The target is a DinB family protein from an unclassified Aureispira.

Target sequence: MNKADLKLELEKTEQTTLQFFDLPLDDLQKRYAPTKWNIQQVLHHLADAETILYERIRRVISGPQQVLWTFDQDRFCQGLDYDKFPLNINKDIYKATRRAIIYILEQHYDSKKELVFIHSKMGKRTLGEEFRKVAWHNEHHLNQIRQALKFG

Starting binder, a 90-residue minibinder: GVEEAVEKLVDALVKGGDSLSDQEFFEILLGLVEVVEKHGDEAYALFEASVDRIAKKLNAKRTYTVKTVVKGAYETAKKKAAGENTESVD

Predicted starting complex, target first:
Amino acid sequence: MNKADLKLELEKTEQTTLQFFDLPLDDLQKRYAPTKWNIQQVLHHLADAETILYERIRRVISGPQQVLWTFDQDRFCQGLDYDKFPLNINKDIYKATRRAIIYILEQHYDSKKELVFIHSKMGKRTLGEEFRKVAWHNEHHLNQIRQALKFG
Amino acid sequence: GVEEAVEKLVDALVKGGDSLSDQEFFEILLGLVEVVEKHGDEAYALFEASVDRIAKKLNAKRTYTVKTVVKGAYETAKKKAAGENTESVD
Repeated sequence: MNKADLKLELEKTEQTTLQFFDLPLDDLQKRYAPTKWNIQQVLHHLADAETILYERIRRVISGPQQVLWTFDQDRFCQGLDYDKFPLNINKDIYKATRRAIIYILEQHYDSKKELVFIHSKMGKRTLGEEFRKVAWHNEHHLNQIRQALKFG
Repeated sequence: GVEEAVEKLVDALVKGGDSLSDQEFFEILLGLVEVVEKHGDEAYALFEASVDRIAKKLNAKRTYTVKTVVKGAYETAKKKAAGENTESVD
């Protein structure tokens, strides 16, 4: 995937995600399935994931050949009080972090996308793959939110 | 083959021990990850059989890193080969 197409995906997913952060409270309580996260929990998760992926990208650029460790998203949901934490704070964190990731993409993707690291669970990965994960993962969760709005 | 590839990498860890630089350690670890990703169960069984030898020569942090990383790479590769969704922000 070239830089221009990836940047477009990052901008499109950002725009849609920010619109969903502004959903009314009644919509935020909807779920894409009975035992799964509601929209508010998905949005908090997107903000947390953004910061983790941002940190990984920065670590690989600044010091390649690293082992980078996985995190447990369900434990984050339970332990970080997604029901109480102010959604507007995570909206601001998500927005600023995505803009930083896009800036770093513009400066470093073409020259550094082949830098290798080891993910503690996923094995060998490249910086380019991690950038694509930012877009891919965000779109995956946007589909869950769309399902929740339609069927929840 | 697979036995020779795994033994070469394990021998490098054991021989170098804690005197391996971070770069040397990473390169050997990446090699183990690649062999396990390519050869699955056979490579992982050979690695597991060598864990006690590795643990005797590496400090606790490096030992934990080798064990956790190689196991994770193996389990993820096995799930992908079985057609399972390994999708996660991890």

All structures and outcomes described here were computed, and none was measured in a laboratory.

## Mutant 1: V89D+D90I

In the binder's C-terminal loop, V89 lay against target A49, L53, F71 and H137, while D90 made backbone hydrogen bonds with target R56, T70 and F71. The double mutation was predicted to be beneficial, and it was carried forward as the best design so far.

I90 took over the largely hydrophobic pocket, also reaching target I52 and K133, and D89 formed a salt bridge with target K121. The tail had shifted register, and a larger nonpolar side chain probably filled the pocket better, though the two effects were not separated.

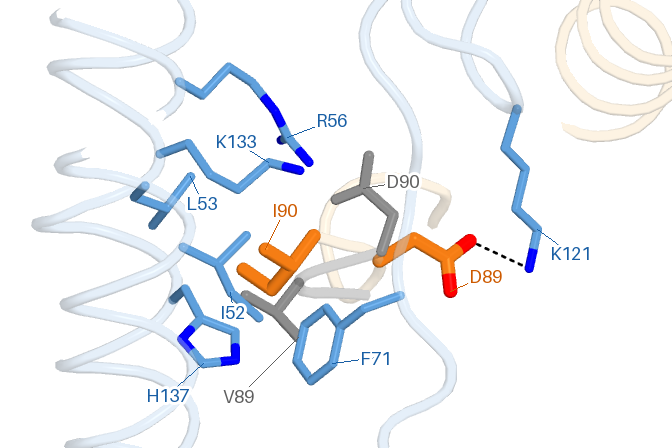
V89D+D90I near target I52, L53, F71 and K121, with old side chains gray, new ones orange and target residues blue. Dashes in these pictures mark polar contacts in a single prediction; a bond that most other predictions lack is treated as absent in the text.

## Mutant 2: L29E+S88N

Binder L29, in helix 2, touched target I118, and S88 in the tail only grazed target Q73, W136 and H137. The pair was predicted to be neutral and was not kept.

E29 made little contact, while N88 hydrogen-bonded to target H140. Either both positions mattered little, or a loss and a gain canceled.

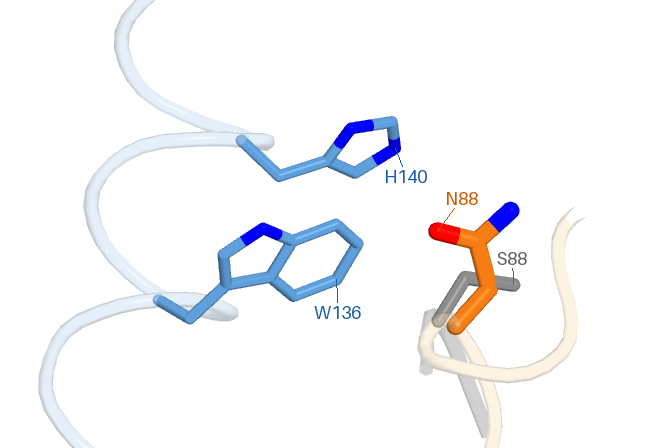
S88N beside target W136 and H140.

## Mutant 3: L29F+E87R

Besides L29, the neighbor of target I118, this mutant altered binder E87, which rested on target W136 and made a backbone hydrogen bond to K133. It ranked far worse and was discarded.

F29 reached target V67 and I118. R87 hydrogen-bonded to target H140, but the bond to K133 was gone. A positive charge near that lysine, or crowding by the new ring, could have been responsible.

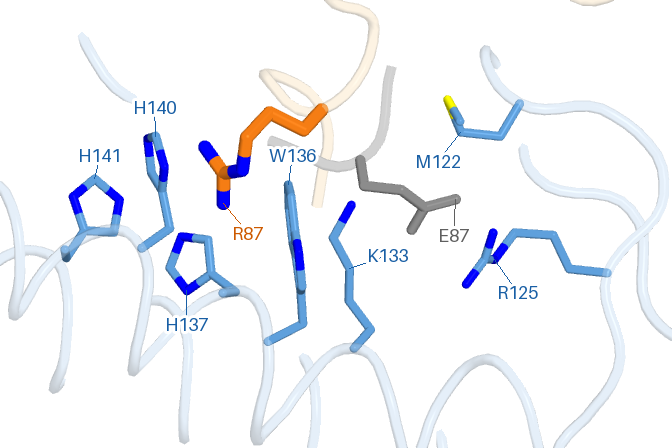
E87R with target K133, W136 and H140 among the surrounding residues.

## Mutant 4: L29M+D89N

Binder L29 contacted target I118, and D89 held the salt bridge to target K121. Changing both left the ranking about the same, so neither mutation was adopted.

M29 moved to target V67. N89 gave up the salt bridge but lay against target K121 and M122, suggesting that position 89 did not need a charge.

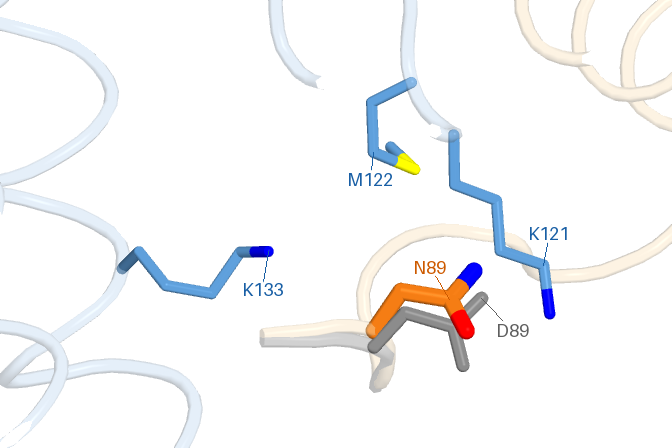
D89N near target K121, M122 and K133.

## Mutant 5: T86M+S88V

Both tail residues were peripheral, with T86 brushing target M122 and S88 skimming target Q73, W136 and H137. The computed effect was neutral, and the pair was set aside.

M86 settled against target M122, and V88 against W136 and H140. These added contacts may have been too exposed to contribute much.

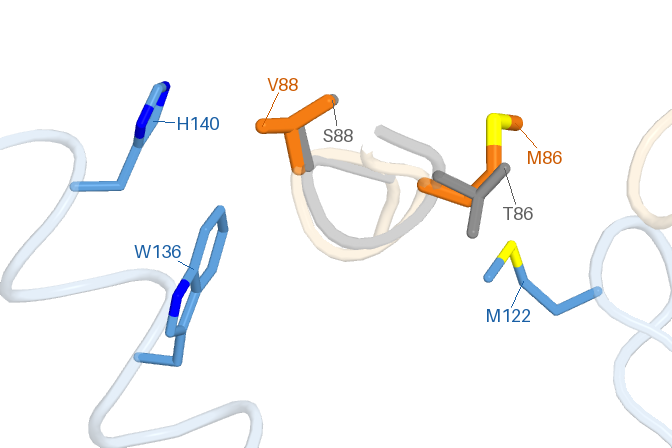
T86M+S88V with target M122, W136 and H140.

## Mutant 6: E34R

Binder E34, in helix 2, lay alongside target K124 and formed a salt bridge with it. Reversing its charge was computed to be unfavorable, so glutamate stayed.

R34 put a positive charge close to K124, and binder K79 also came near target K121. Replacing attraction with repulsion most likely explained the decline.

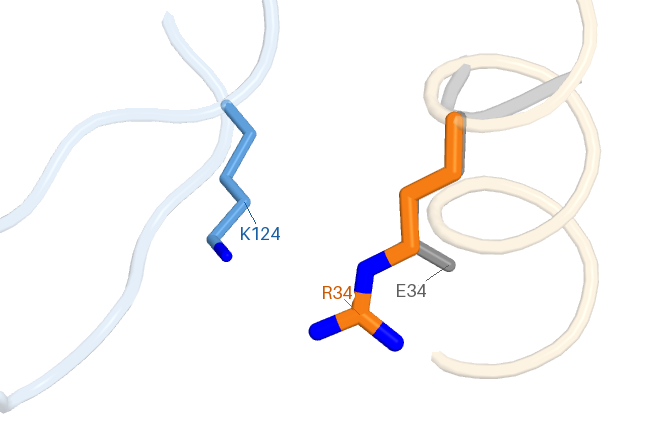
E34R next to target K124.

## Mutant 7: G72Y+I90D

Binder G72, in helix 4, had only marginal contact with target S120 and K121, whereas I90 occupied the hydrophobic pocket. This combination was predicted to be strongly deleterious and was dropped.

Y72 pressed against target S120 and K121. D90 gained hydrogen bonds and a salt bridge to target R56 but left A49, I52 and L53, and binder V33 and V69 lost target I118. The vacated pocket was a plausible cause, as was the bulky tyrosine.

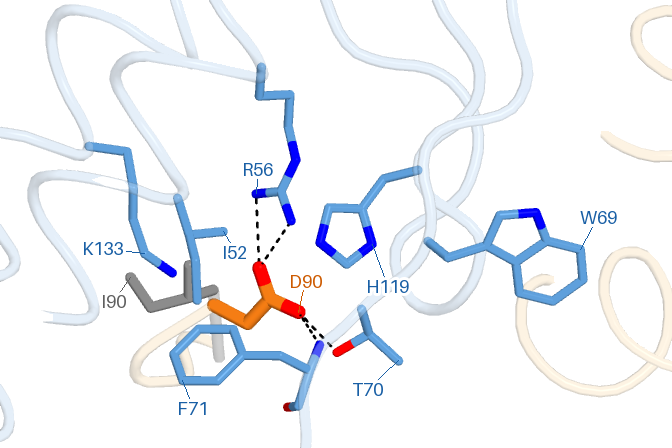
I90D among target residues including I52, R56, T70, F71 and H119.

## Mutant 8: S88I

Binder S88 made only glancing contact with target Q73, W136 and H137. Isoleucine ranked no better or worse here and was not retained.

I88 leaned on target W136 and H140, while binder I90 lost its backbone hydrogen bond to target T70. As with valine, covering this surface brought no evident net gain.

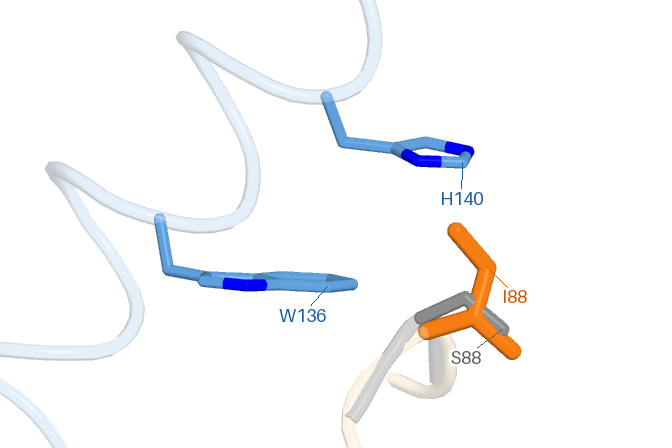
S88I beside target W136 and H140.

## Mutant 9: T76V

In helix 4, binder T76 hydrogen-bonded to the backbone of target K121 and touched M122. The mutant ranked worse, and threonine was kept.

V76 preserved the M122 contact but could not form the hydrogen bond. Because valine is nearly the same shape as threonine, the missing hydroxyl was the likely cause.

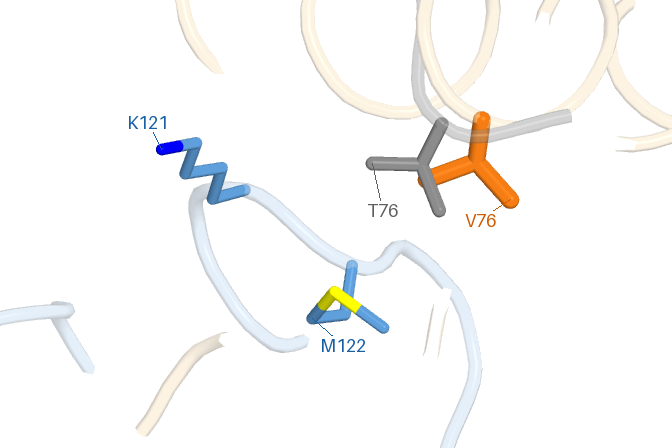
T76V with target K121 and M122.

## Mutant 10: I90L

Binder I90 was surrounded by target A49, I52, L53, F71, K133 and H137. Its isomer leucine was predicted to be neutral and did not replace it.

L90 retained these neighbors except I52. The pocket seemed to accept an aliphatic side chain of this size with either branching pattern.

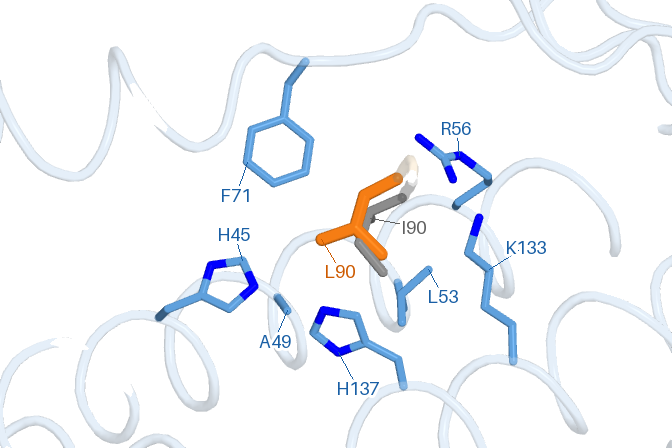
I90L with target A49, L53, F71 and H137 among the residues drawn.

## Mutant 11: E34Q+E87K

Two binder glutamates were replaced: E34, paired with target K124, and E87, which contacted target K133 and W136. The result was computed to be unfavorable, and both glutamates remained.

Q34 lost the salt bridge and scarcely reached K124. K87 stayed on W136 without the backbone bond to K133. Each mutation removed a negative charge near a target lysine, so either could have contributed.

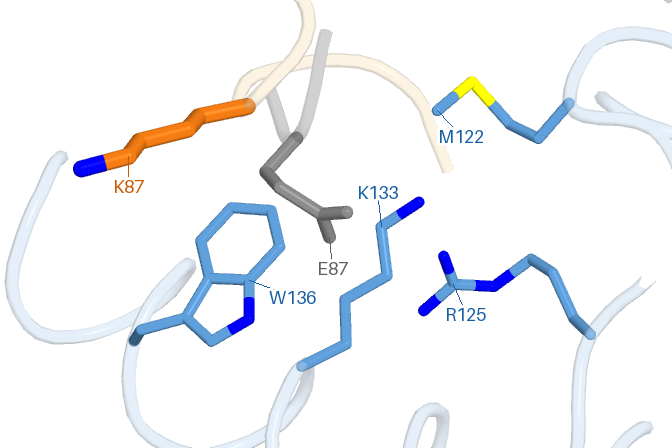
E87K near target M122, R125, K133 and W136.

## Mutant 12: E37Y+T76R

Binder E37 in helix 2 and T76 in helix 4 hydrogen-bonded to the target backbone at K124 and K121, respectively. With both replaced, the design ranked far worse and was abandoned.

Y37 found no stable partner, R76 bonded to the backbone of target M122 instead, and binder V33 lost target I118 and G123. Losing the original anchors probably loosened the fit along this stretch.

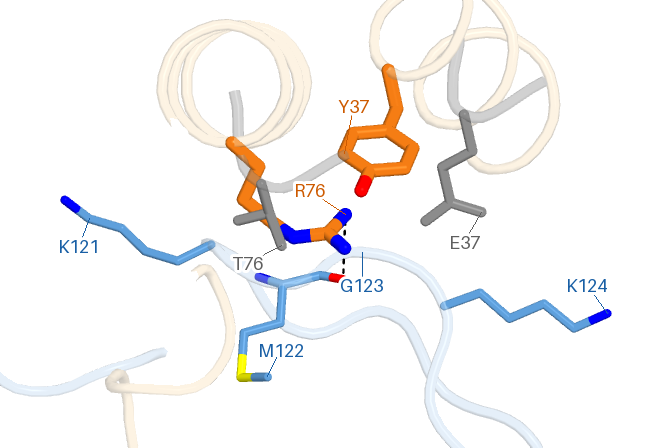
E37Y+T76R along target K121, M122, G123 and K124.

## Mutant 13: L30Y+I90D

Binder L30, in helix 2, nestled among target V116, I118 and K124, and I90 filled the pocket. The predicted effect was strongly deleterious, and neither mutation was kept.

Y30 had the same neighbors as leucine, while D90 again exchanged nonpolar contacts for polar ones, including the salt bridge to target R56. A second large decline involving I90D pointed toward the aspartate, although tyrosine could not be cleared.

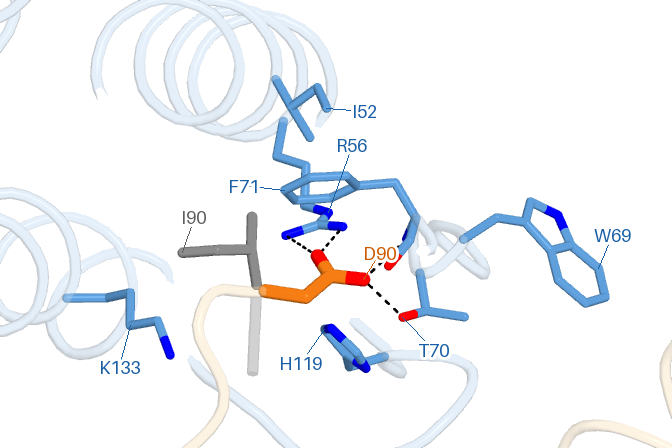
I90D near target I52, R56, T70, F71 and H119.

## Mutant 14: E87Y+I90E

This mutant changed binder E87, by target K133 and W136, together with the pocket residue I90. It ranked worse than the best design so far, which stood.

Y87 touched target W136 and H137. E90 turned away from the pocket's aliphatic residues to pair with target K121, close to the like-charged D72, and binder D89 lost its own bridge to K121. The emptied pocket again offered a likely, if partial, explanation.

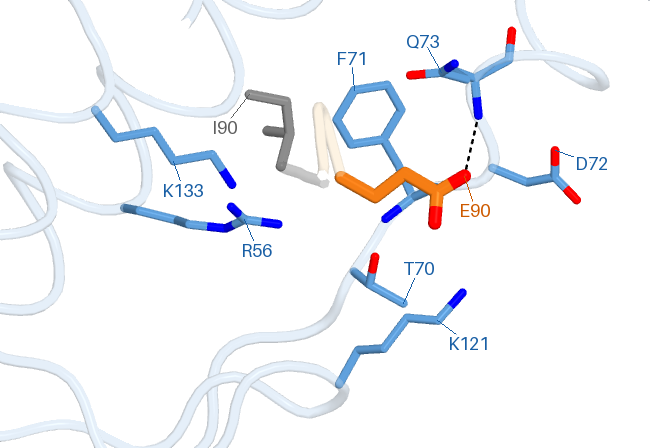
I90E with target F71, D72, Q73 and K121 among its surroundings.

## Mutant 15: T86A+I90Y

Binder T86 hardly met target M122, while I90 sat against the pocket's I52, L53 and F71. The pair was computed to be unfavorable and was not carried forward.

A86 remained marginal. Y90 hydrogen-bonded to target H45 and kept A49 and F71 but lost I52 and L53, and binder D89 lost its salt bridge. The rigid ring probably fitted less well than a branched aliphatic chain.

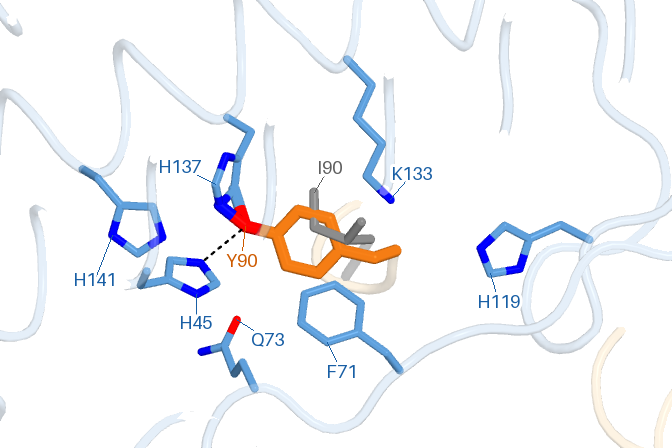
I90Y near target H45, F71, H119 and H137.

## Mutant 16: D89I

Binder D89 formed a salt bridge with target K121 and a backbone hydrogen bond to K133. Isoleucine was predicted to be beneficial, and this mutant became the best design so far.

I89 kept the backbone bond and lay against target K121 and M122. Nonpolar contact with the methionine and the lysine's hydrocarbon stem apparently outweighed the salt bridge. Asparagine had reached the same residues without a gain, consistent with hydrophobicity being what counted.

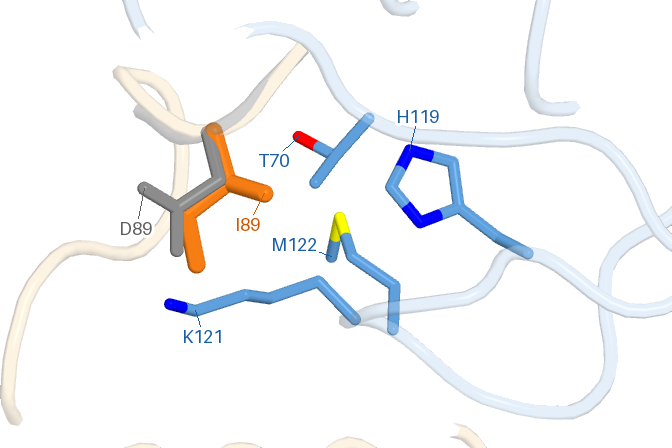
D89I with target T70, H119, K121 and M122.

## Mutant 17: V69L

Binder V69, in helix 4, fitted against target I118 and S120. Enlarging it to leucine ranked far worse, and valine was retained.

L69 added contacts with target V67 and W69, but elsewhere binder Q23, V33 and T65 lost contacts with target Q65, K124 and W69, respectively. The extra bulk may have nudged both helices out of position.

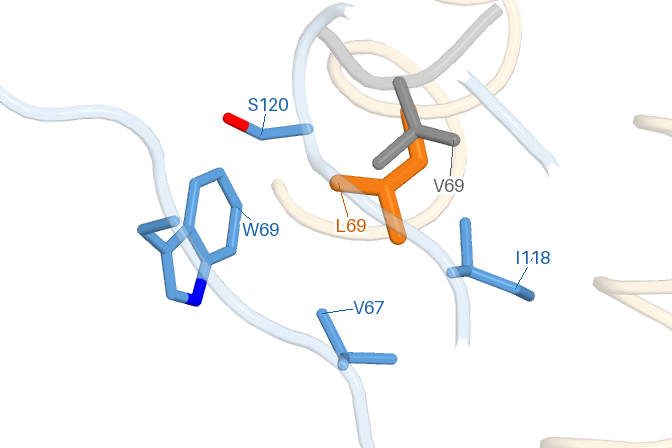
V69L among target V67, W69, I118 and S120.

## What the predictions favor

The best design overall was mutant 16, which differed from the start by V89I+D90I. It ranked far better than the starting binder, and its interface was predicted with confidence.

Final sequence: GVEEAVEKLVDALVKGGDSLSDQEFFEILLGLVEVVEKHGDEAYALFEASVDRIAKKLNAKRTYTVKTVVKGAYETAKKKAAGENTESII

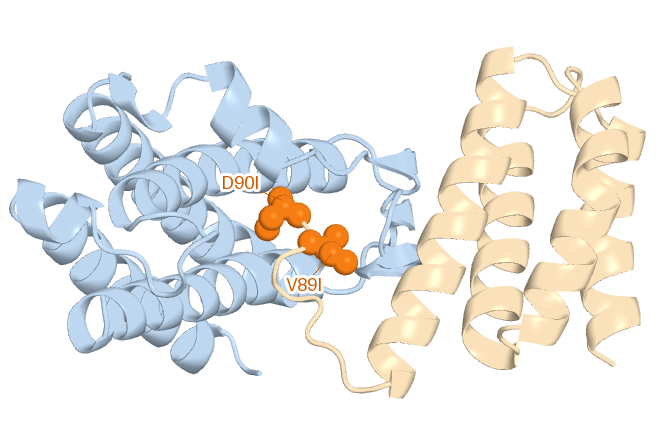
The final complex, with the target pale blue, the binder pale orange and side chains that differ from the start as orange spheres.

The predictions favor a binder whose tail ends in aliphatic side chains. Position 90 suits isoleucine or leucine, in the pocket around target L53, F71 and H137, and position 89 suits isoleucine, against target K121 and M122.

On the helices, they favor a compact valine at 69, a hydroxyl at 76 for the backbone of target K121, and a negative charge at 34 for target K124. Binder E37 and E87 are worth preserving too, although they were changed only in pairs. Binder F26, L30 and V33 cover the target's strands, and Y64, T65 and T68 meet target W69, but none was tested alone. Positions 86 and 88 appear tolerant, as does 29 for glutamate or methionine.

The changes to avoid are acidic or aromatic residues at 90, positive charges facing the target's lysines, and added bulk at 69. Extra contacts alone did not reliably improve the predicted binding.